# Nanobody variants against a bacterial transcriptional regulator

The target is a bacterial transcriptional regulator: MSSTLEYIEFICNQIDEEWHPSYRKMFGDYFVYIRNKPIILVCDDVAYVKKLPCIASLMKDAESDIPFQGANEWYILDIEDRALVDEVVSALEKVSTVPLKRKRKKTP

The starting nanobody, numbered sequentially rather than by an antibody scheme, is: EVQLVESGGRLVRTGGSLRLSCAASGRTSGIHVMGWFRQAPGKEREVVAAIRLIDDSTWHADFVKGRFTISRDNAKNTVYLQMNSLKPEDTAVYYCAATDPPILDPAFVNYWGQGTQVTVSS

Folding the sequences together gives this model.
């Protein structure tokens, strides 16, 4: 279990500090946040990113798998490839700055 | 579109018990976690408990461990929060929430309920 935290910290170190990487754990899995947006899911020491069109070309050679039972497939991210990680994080953060959820009549 | 409907909030005495319910309806295929937040007057909304729908794994905030228990009805998209040993500090509006990612965090909440008031008197 301590090696899992070491892995999350390794992932965060692969990300430029300007992105303000951070992480949270729930249900035994981690999410890595980029500028307070949830970008990388880490399950069983495998890093995943959502299959969005903005990274399809970047991830053309990546494997895909389901990160947890019932999920859609996500790309497996090679966290040791710093150049790829930076490009993927940049692309995903840009699209994540626009809320995709509908606004409620009154914010709870 | 998913609608979350809470019920069960009311006035109870210190030391009392209460069960909140949250029914999810609509297109729920993309929801993997449901749970509860609360917001007391003048405070930020805070996560209370969460349940992962695929395997019923649960998570509880430290301030409610041993007192609150999240659960659900496997035949329905209904989640419960059993609240025991209630304290005045538990007074808040309780909100049901649902997320796609396997984490209950305000940044990820896809759907919020309207809230149900819980008031704990001395």
């Amino acid at each position: 279990m301590s090696s899992t935290l070491e892995y999350i910290e390794f992932i965060c170190n692969q990300i430029d500090e300007e992105w303000h990487p951070s992480y949270r754990k729930m249900f035994g899995d981690y999410f890595v946040y980029i500028r307070n947006k949830p970008i990388i899911l880490v399950c069983d020491d495998v890093a995943y990113v959502k299959k969005l069109p903005c990274i399809a070309s970047l991830m053309k050679d990546a494997e895909s798998d389901i990160p947890f039972q019932g999920a859609n497939e996500w790309y497996i991210l090679d966290i040791e490839d710093r150049a790829l990680v930076d490009e993927v994080v940049s692309a995903l953060e840009k699209v994540s700055t626009v809320p995709l959820k509908r606004k409620r009549k009154k914010t709870p | 579109e998913v609608q979350l409907v809470e019920s069960g909030g009311r006035l109870v005495r210190t030391g009392g018990s209460l069960r909140l319910s949250c029914a999810a309806s609509g297109r729920t295929s993309g929801i993997h976690v449901m749970g509860w937040f609360r917001q007391a007057p003048g405070k930020e909304r805070e996560v209370v408990a969460a349940i992962r729908l695929i395997d019923d794994s649960t998570w509880h905030a430290d301030f409610v461990k041993g007192r609150f228990t999240i659960s659900r009805d496997n035949a329905k998209n209904t989640v419960y929060l059993q609240m025991n040993s209630l304290k005045p500090e538990d007074t808040a509006v309780y909100y049901c929430a649902a997320t796609d990612p396997p984490i209950l965090d305000p940044a990820f909440v896809n759907y919020w309920g309207q809230g149900t008031q819980v008031t704990v008197s001395s």

All structures and binding outcomes here are computed rather than measured, and they may be mistaken.

## Valine in place of Arg52

Is valine in place of Arg52, in the binder's CDR2 loop, predicted to strengthen or weaken binding? It is predicted to weaken it greatly, so the starting design remains the current lead.

Arg52 lies against the target's Phe27 and forms a salt bridge with its Asp29. The mutant cannot be placed reliably on the target, so its contacts are unknown, but valine plausibly lacks the reach this position needs.

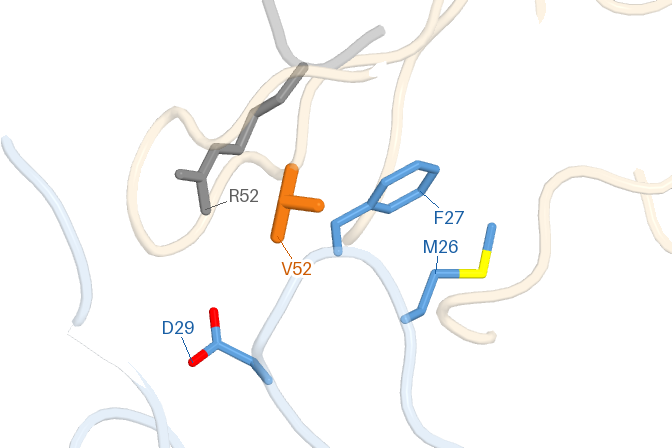
Valine (orange) in place of Arg52 (gray), with the target's Met26, Phe27 and Asp29 in blue. Throughout, dashed lines are the polar contacts of just the one model drawn; the description keeps to bonds found in a majority of the models.

## Leucine in place of Pro101

What is the verdict on leucine in place of Pro101, in CDR3? The prediction is favorable, and this mutant becomes the current lead.

Proline touches only the target's Phe31, whereas leucine also reaches Phe68 and Trp74, probably filling this aromatic patch more fully. The binder shifts, bringing its Ile103 against the target's Tyr30. It gives up the Arg52 salt bridge, a hydrogen bond from His32 to the target's Gly70 backbone, and contact between Ile54 and the target's Gln69, so none of these appears essential.

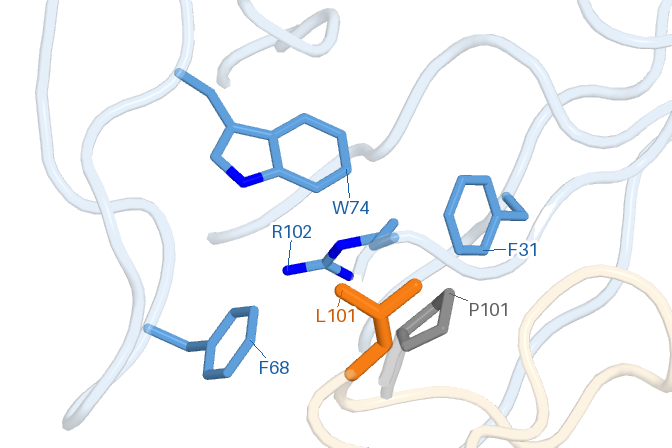
Leucine in place of Pro101, with the target's Phe31, Phe68 and Trp74.

## Leucine in place of Asp100, isoleucine in place of Pro102

Would leucine in place of Asp100 and isoleucine in place of Pro102, both in CDR3, make binding weaker or stronger? Weaker, the prediction says, so neither change is kept.

Residue 100 only grazes the target's Phe68 either way. At 102, isoleucine retains proline's contact with Phe68 but trades the target's Leu41 for Asp29 and Cys43. Losing proline's rigid ring may be costly, though the two changes cannot be judged separately.

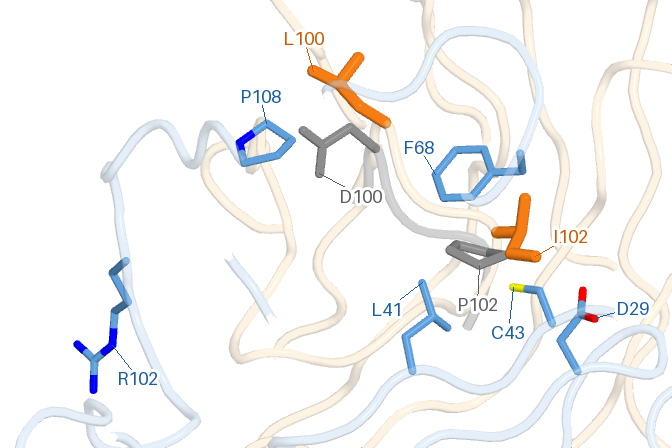
Leucine in place of Asp100 and isoleucine in place of Pro102, with the target's Asp29, Leu41, Cys43 and Phe68.

## Leucine in place of Pro102

Is the mutant with only leucine in place of Pro102 predicted to be the better binder? No, it is predicted to be worse, and proline stays.

Leucine still touches the target's Phe68 but loses Leu41, and the binder moves so that its Ile103 leaves the target's Tyr30. This suggests that proline's compact shape serves the loop better than a larger hydrophobic side chain.

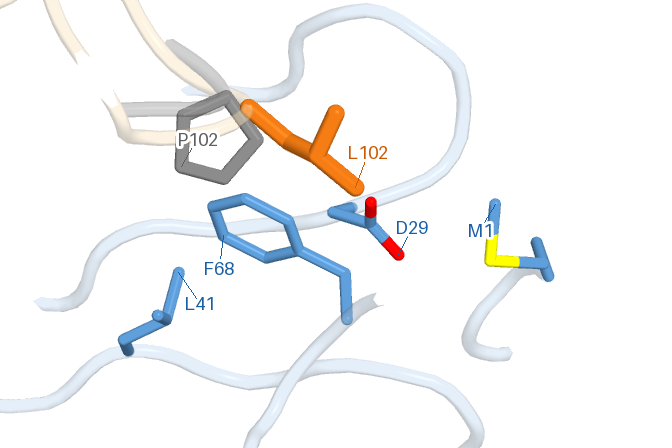
Leucine in place of Pro102, with the target's Asp29, Leu41 and Phe68.

## Tyrosine in place of Ser57

Is tyrosine in place of Ser57, in CDR2, expected to strengthen or weaken binding? Neither; predicted binding stays about the same, and the current lead keeps serine.

Both residues rest against the target's Phe27. The binder shifts and its Ile54 regains the target's Gln69, but the added ring brings no evident net benefit.

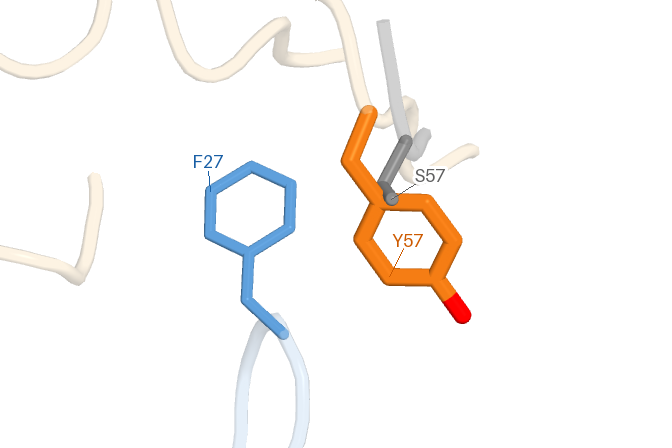
Tyrosine in place of Ser57, with the target's Phe27.

## Serine in place of Leu104

How does serine in place of Leu104, in CDR3, fare? It is predicted to be highly detrimental and is dropped.

Leu104 sits against Met26 on a target strand, a pairing of two nonpolar side chains. The mutant yields no trustworthy bound arrangement. A small, polar serine probably cannot cover the methionine as leucine does.

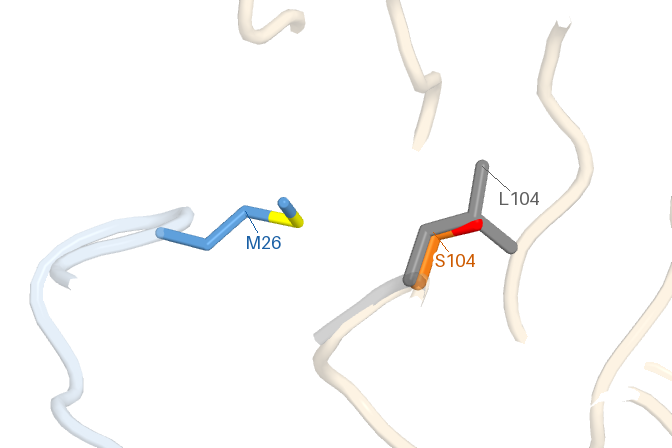
Serine in place of Leu104, with the target's Met26.

## Tryptophan in place of Leu53, glutamate in place of Phe108

Would tryptophan in place of Leu53 (CDR2) and glutamate in place of Phe108 (CDR3) give weaker or stronger binding? Stronger, by prediction, and both changes enter the current lead.

Phe108 touches the target's Phe31, Pro38 and Lys50. Glutamate keeps Phe31, loses Pro38 and forms a salt bridge with Lys50, while the binder's Asp105 gains contact with Phe31. Residue 53 has no consistent target contact in either form. The charge pair is a tempting explanation, but neither change is tested alone.

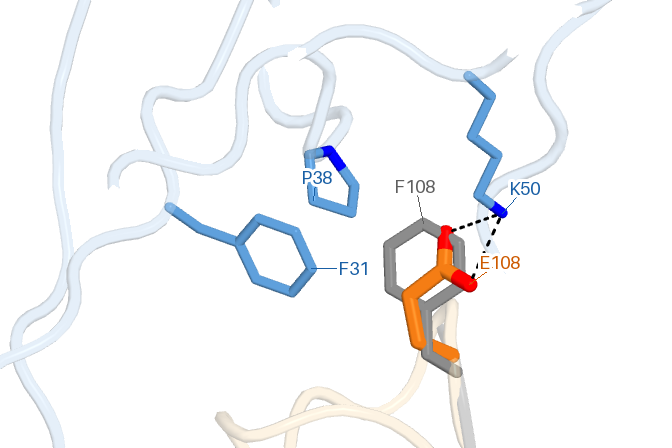
Glutamate in place of Phe108, with the target's Phe31, Pro38 and Lys50.

## Glutamate in place of Asp105

Does glutamate in place of Asp105, in CDR3, make a better binder? No, it is predicted to be far worse, so aspartate stays.

Asp105 forms a salt bridge with the target's Arg24, hydrogen-bonds to its Tyr33, and nestles against Phe31, Tyr33 and Pro38. Glutamate holds only Arg24. The binder shifts, and despite gains elsewhere its Leu101 loses the target's Phe68. With charge unchanged, the extra length is the likely problem.

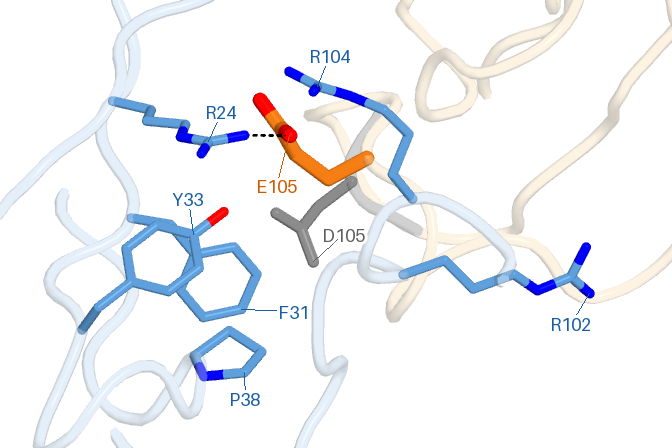
Glutamate in place of Asp105, with the target's Arg24, Phe31, Tyr33 and Pro38.

## Alanine in place of Ser57, asparagine in place of Asp105

Are alanine in place of Ser57 and asparagine in place of Asp105 predicted to strengthen or weaken binding? To weaken it, and neither is carried forward.

Alanine keeps serine's contact with the target's Phe27. Asparagine hydrogen-bonds to the target's Arg24 and Tyr33 but, being neutral, forms no salt bridge. Other losses include the bridge from the binder's Glu108 to the target's Lys50. Charge at 105 may matter, although alanine could share the blame.

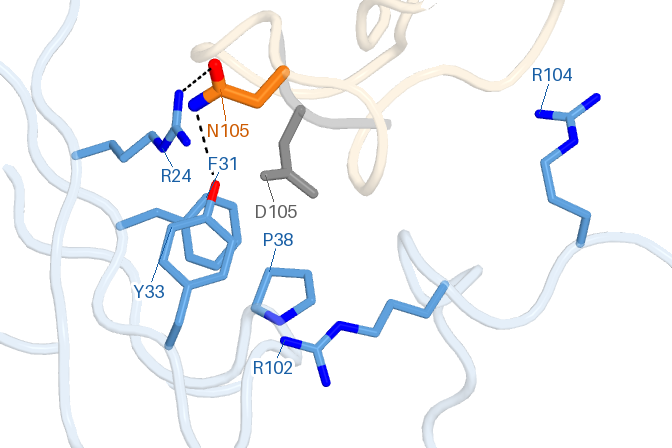
Asparagine in place of Asp105, with the target's Arg24, Phe31, Tyr33 and Pro38.

## Asparagine in place of Pro106, arginine in place of Glu108

What is the verdict on asparagine in place of Pro106 with arginine in place of Glu108, both in CDR3? The pair is predicted to be detrimental, and the current lead stands.

Proline brushes the target's Arg24 and Pro99, while asparagine makes no lasting contact. Arginine touches the target's Pro38 and hydrogen-bonds to its backbone, but puts a positive charge beside Lys50, glutamate's former partner. Repulsion and a loosened loop could both contribute.

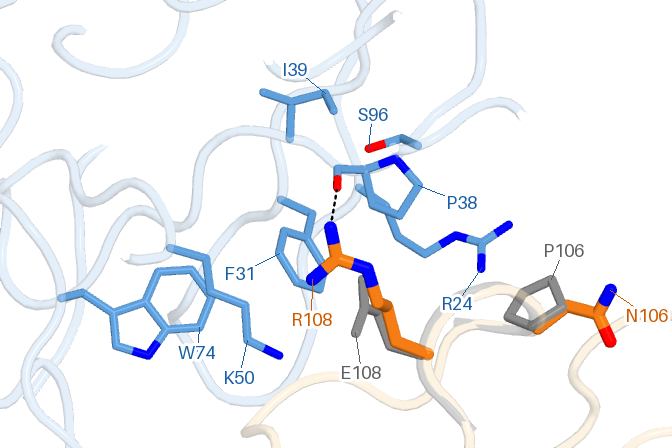
Asparagine in place of Pro106 and arginine in place of Glu108, with the target's Arg24, Phe31, Pro38 and Lys50.

## Glycine in place of Pro106

Would the mutant with glycine in place of Pro106 bind more weakly or more strongly than the current lead? Much more weakly, according to the prediction, so proline is retained.

Glycine loses proline's slight contacts, the binder shifts, and its Asp105 comes away from the target's Phe31 and Pro38. Proline restricts a backbone and glycine frees it, so Pro106 probably helps by holding its neighbors in position.

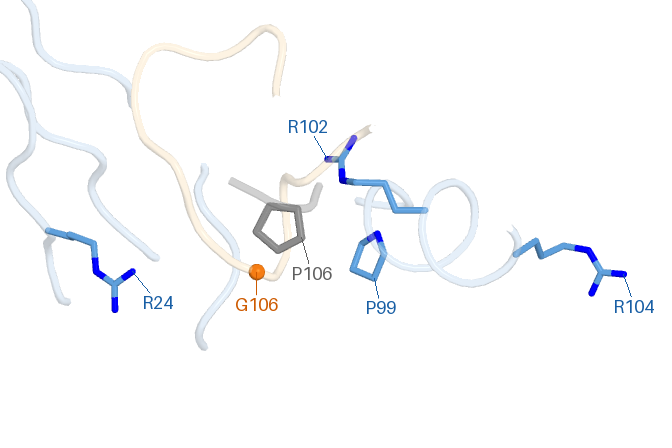
Glycine in place of Pro106, with the target's Arg24 and Pro99.

## Valine in place of Leu104

Is valine in place of Leu104 predicted to give the better binder? No, a far worse one, and it is set aside.

Valine still meets the target's Met26, and its backbone adds a hydrogen bond to the target's Arg24. The binder's Glu108 gains the target's Pro38, while its Asp105 loses Phe31. These contacts hardly explain so large a drop; valine's shorter, beta-branched shape may fit poorly.

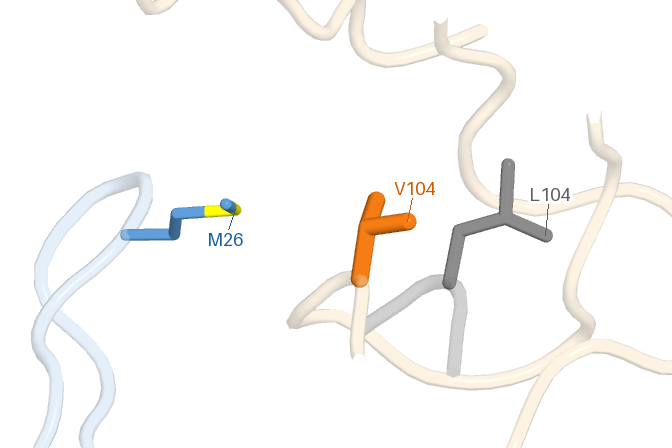
Valine in place of Leu104, with the target's Met26.

## Arginine in place of Ile54, phenylalanine in place of Leu104

Do arginine in place of Ile54, in CDR2, and phenylalanine in place of Leu104 strengthen or weaken predicted binding? They weaken it sharply, and both are discarded.

Neither residue at 54 touches the target steadily here. Phenylalanine keeps the target's Met26, but the binder moves: its Ile103 loses the target's Asp29 and Tyr30, and its Asp105 loses Phe31. The ring may be too bulky, though arginine's part is unresolved.

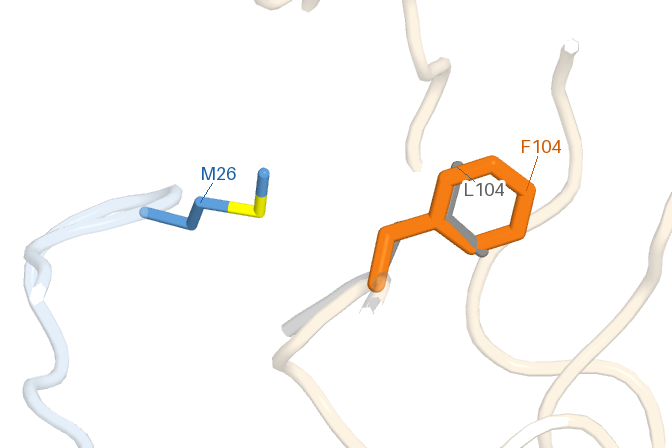
Phenylalanine in place of Leu104, with the target's Met26.

## Phenylalanine in place of Arg52, serine in place of Ala107

How do phenylalanine in place of Arg52 and serine in place of CDR3's Ala107 fare together? They are predicted to be very detrimental, and neither is kept.

In the current lead, Arg52 leans on the target's Phe27 and Ala107 on its Pro38. The mutant has no dependable placement, so contacts cannot apportion the damage. The result echoes valine at 52, but serine may also contribute.

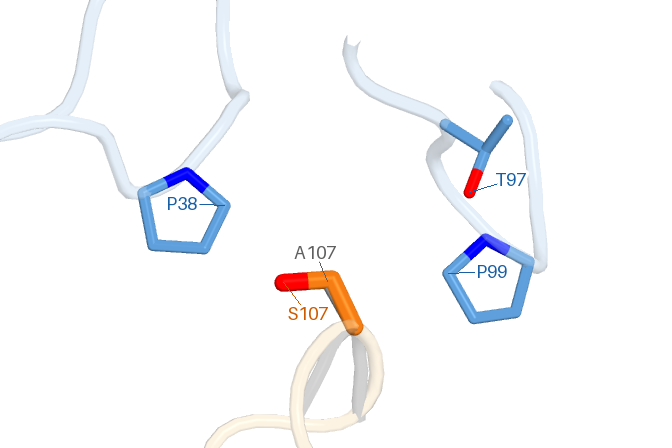
Serine in place of Ala107, overlaid on the earlier design's pose, with the target's Pro38, Thr97 and Pro99.

## Phenylalanine in place of Leu101

Would phenylalanine in place of Leu101 make binding weaker or stronger? Weaker binding is expected, so leucine remains.

The ring keeps the target's Trp74 but exchanges Phe68 for Pro38 and Lys50. As the binder shifts, its Asp105 and Glu108 both lose the target's Phe31, and its Ile103 loses Asp29. Leucine seems to fit among these aromatic residues better than another ring does.

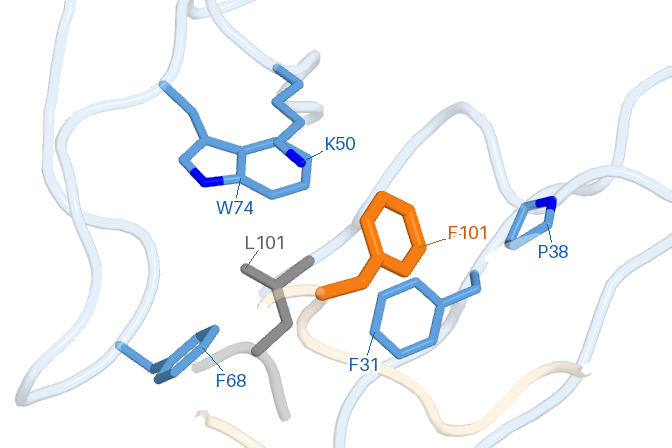
Phenylalanine in place of Leu101, with the target's Phe31, Pro38, Lys50, Phe68 and Trp74.

## Leucine in place of Pro102, glutamine in place of Asp105

Is the mutant with leucine in place of Pro102 and glutamine in place of Asp105 the better binder? No, it is predicted to be far worse, leaving the current lead unchanged.

No reliable complex emerges. The changes remove both the proline that meets the target's Leu41 and Phe68 and the aspartate that engages its Arg24 and Tyr33. Each position is sensitive to change on its own, so both plausibly contribute.

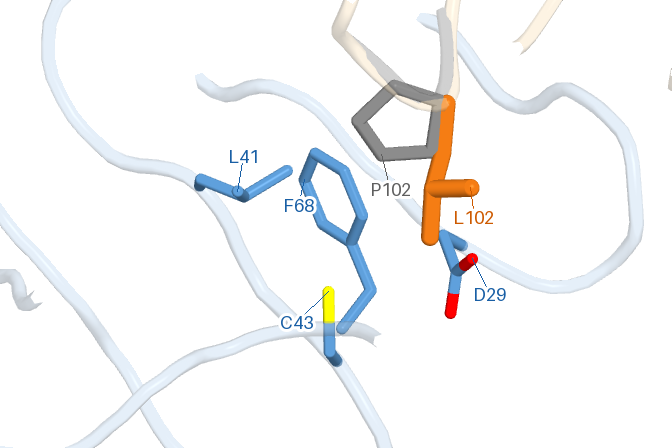
Leucine in place of Pro102, with the target's Asp29, Leu41, Cys43 and Phe68.

## Leucine in place of Glu108

Is leucine in place of Glu108 predicted to strengthen or weaken binding? To strengthen it, and this mutant becomes the current lead.

Leucine gives up the salt bridge with the target's Lys50, keeps Phe31 and adds Pro38. The binder shifts: its Ile54 regains the target's Gln69, its Ile103 leaves Asp29, and its Asp105 leaves Phe31 and Pro38. Covering this nonpolar patch with leucine appears to be worth more than the charge pair.

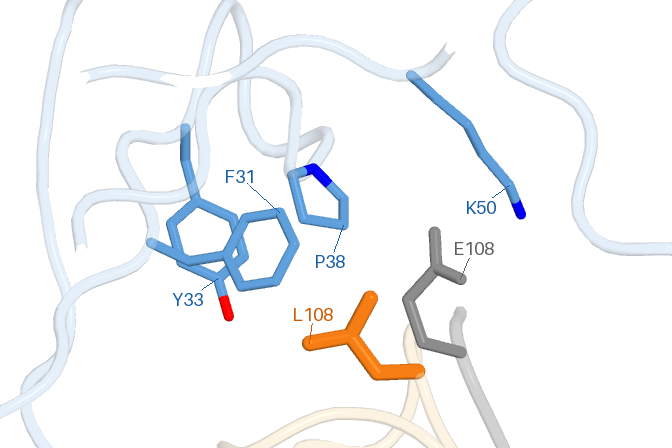
Leucine in place of Glu108, with the target's Phe31, Tyr33, Pro38 and Lys50.

## What the target wants from a binder

The best design overall carries tryptophan in place of Leu53, leucine in place of Pro101 and leucine in place of Phe108: EVQLVESGGRLVRTGGSLRLSCAASGRTSGIHVMGWFRQAPGKEREVVAAIRWIDDSTWHADFVKGRFTISRDNAKNTVYLQMNSLKPEDTAVYYCAATDLPILDPALVNYWGQGTQVTVSS

It is predicted to bind far better than the start, with moderate confidence in the modelled interface.

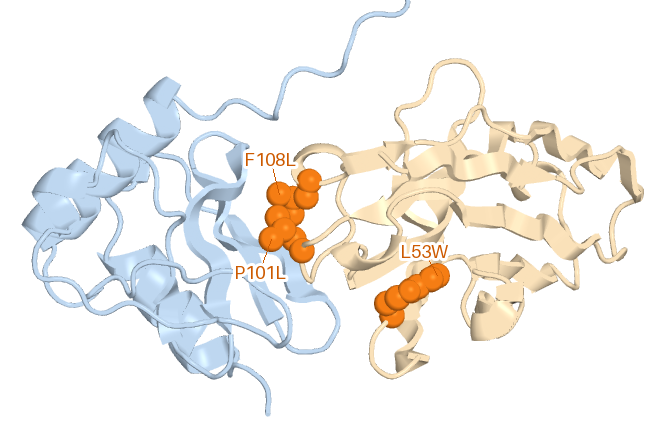
The final complex, with the target pale blue, the binder pale orange and side chains that differ from the start as orange spheres.

The predictions favor a CDR3 that lays closely fitted aliphatic side chains on the target's nonpolar surface. Leucine suits position 101, against the target's Phe31, Phe68 and Trp74; position 104, against Met26; and position 108, against Phe31 and Pro38. Aspartate is favored at 105, where it hydrogen-bonds to the target's Tyr33, as are prolines at 102 and 106, probably for loop shape. In CDR2, arginine is favored at 52, beside the target's Phe27, while position 57 tolerates tyrosine. The binder's Ile103 makes broad contact but is never varied, and the contribution of its Trp53 is unknown.

The predictions argue against replacing those prolines, lengthening residue 105, shrinking residue 104 or putting phenylalanine at 101. Less certainly, since the evidence comes from paired changes, they disfavor a ring at 104, a neutral residue at 105 and a positive charge at 108, near the target's Lys50.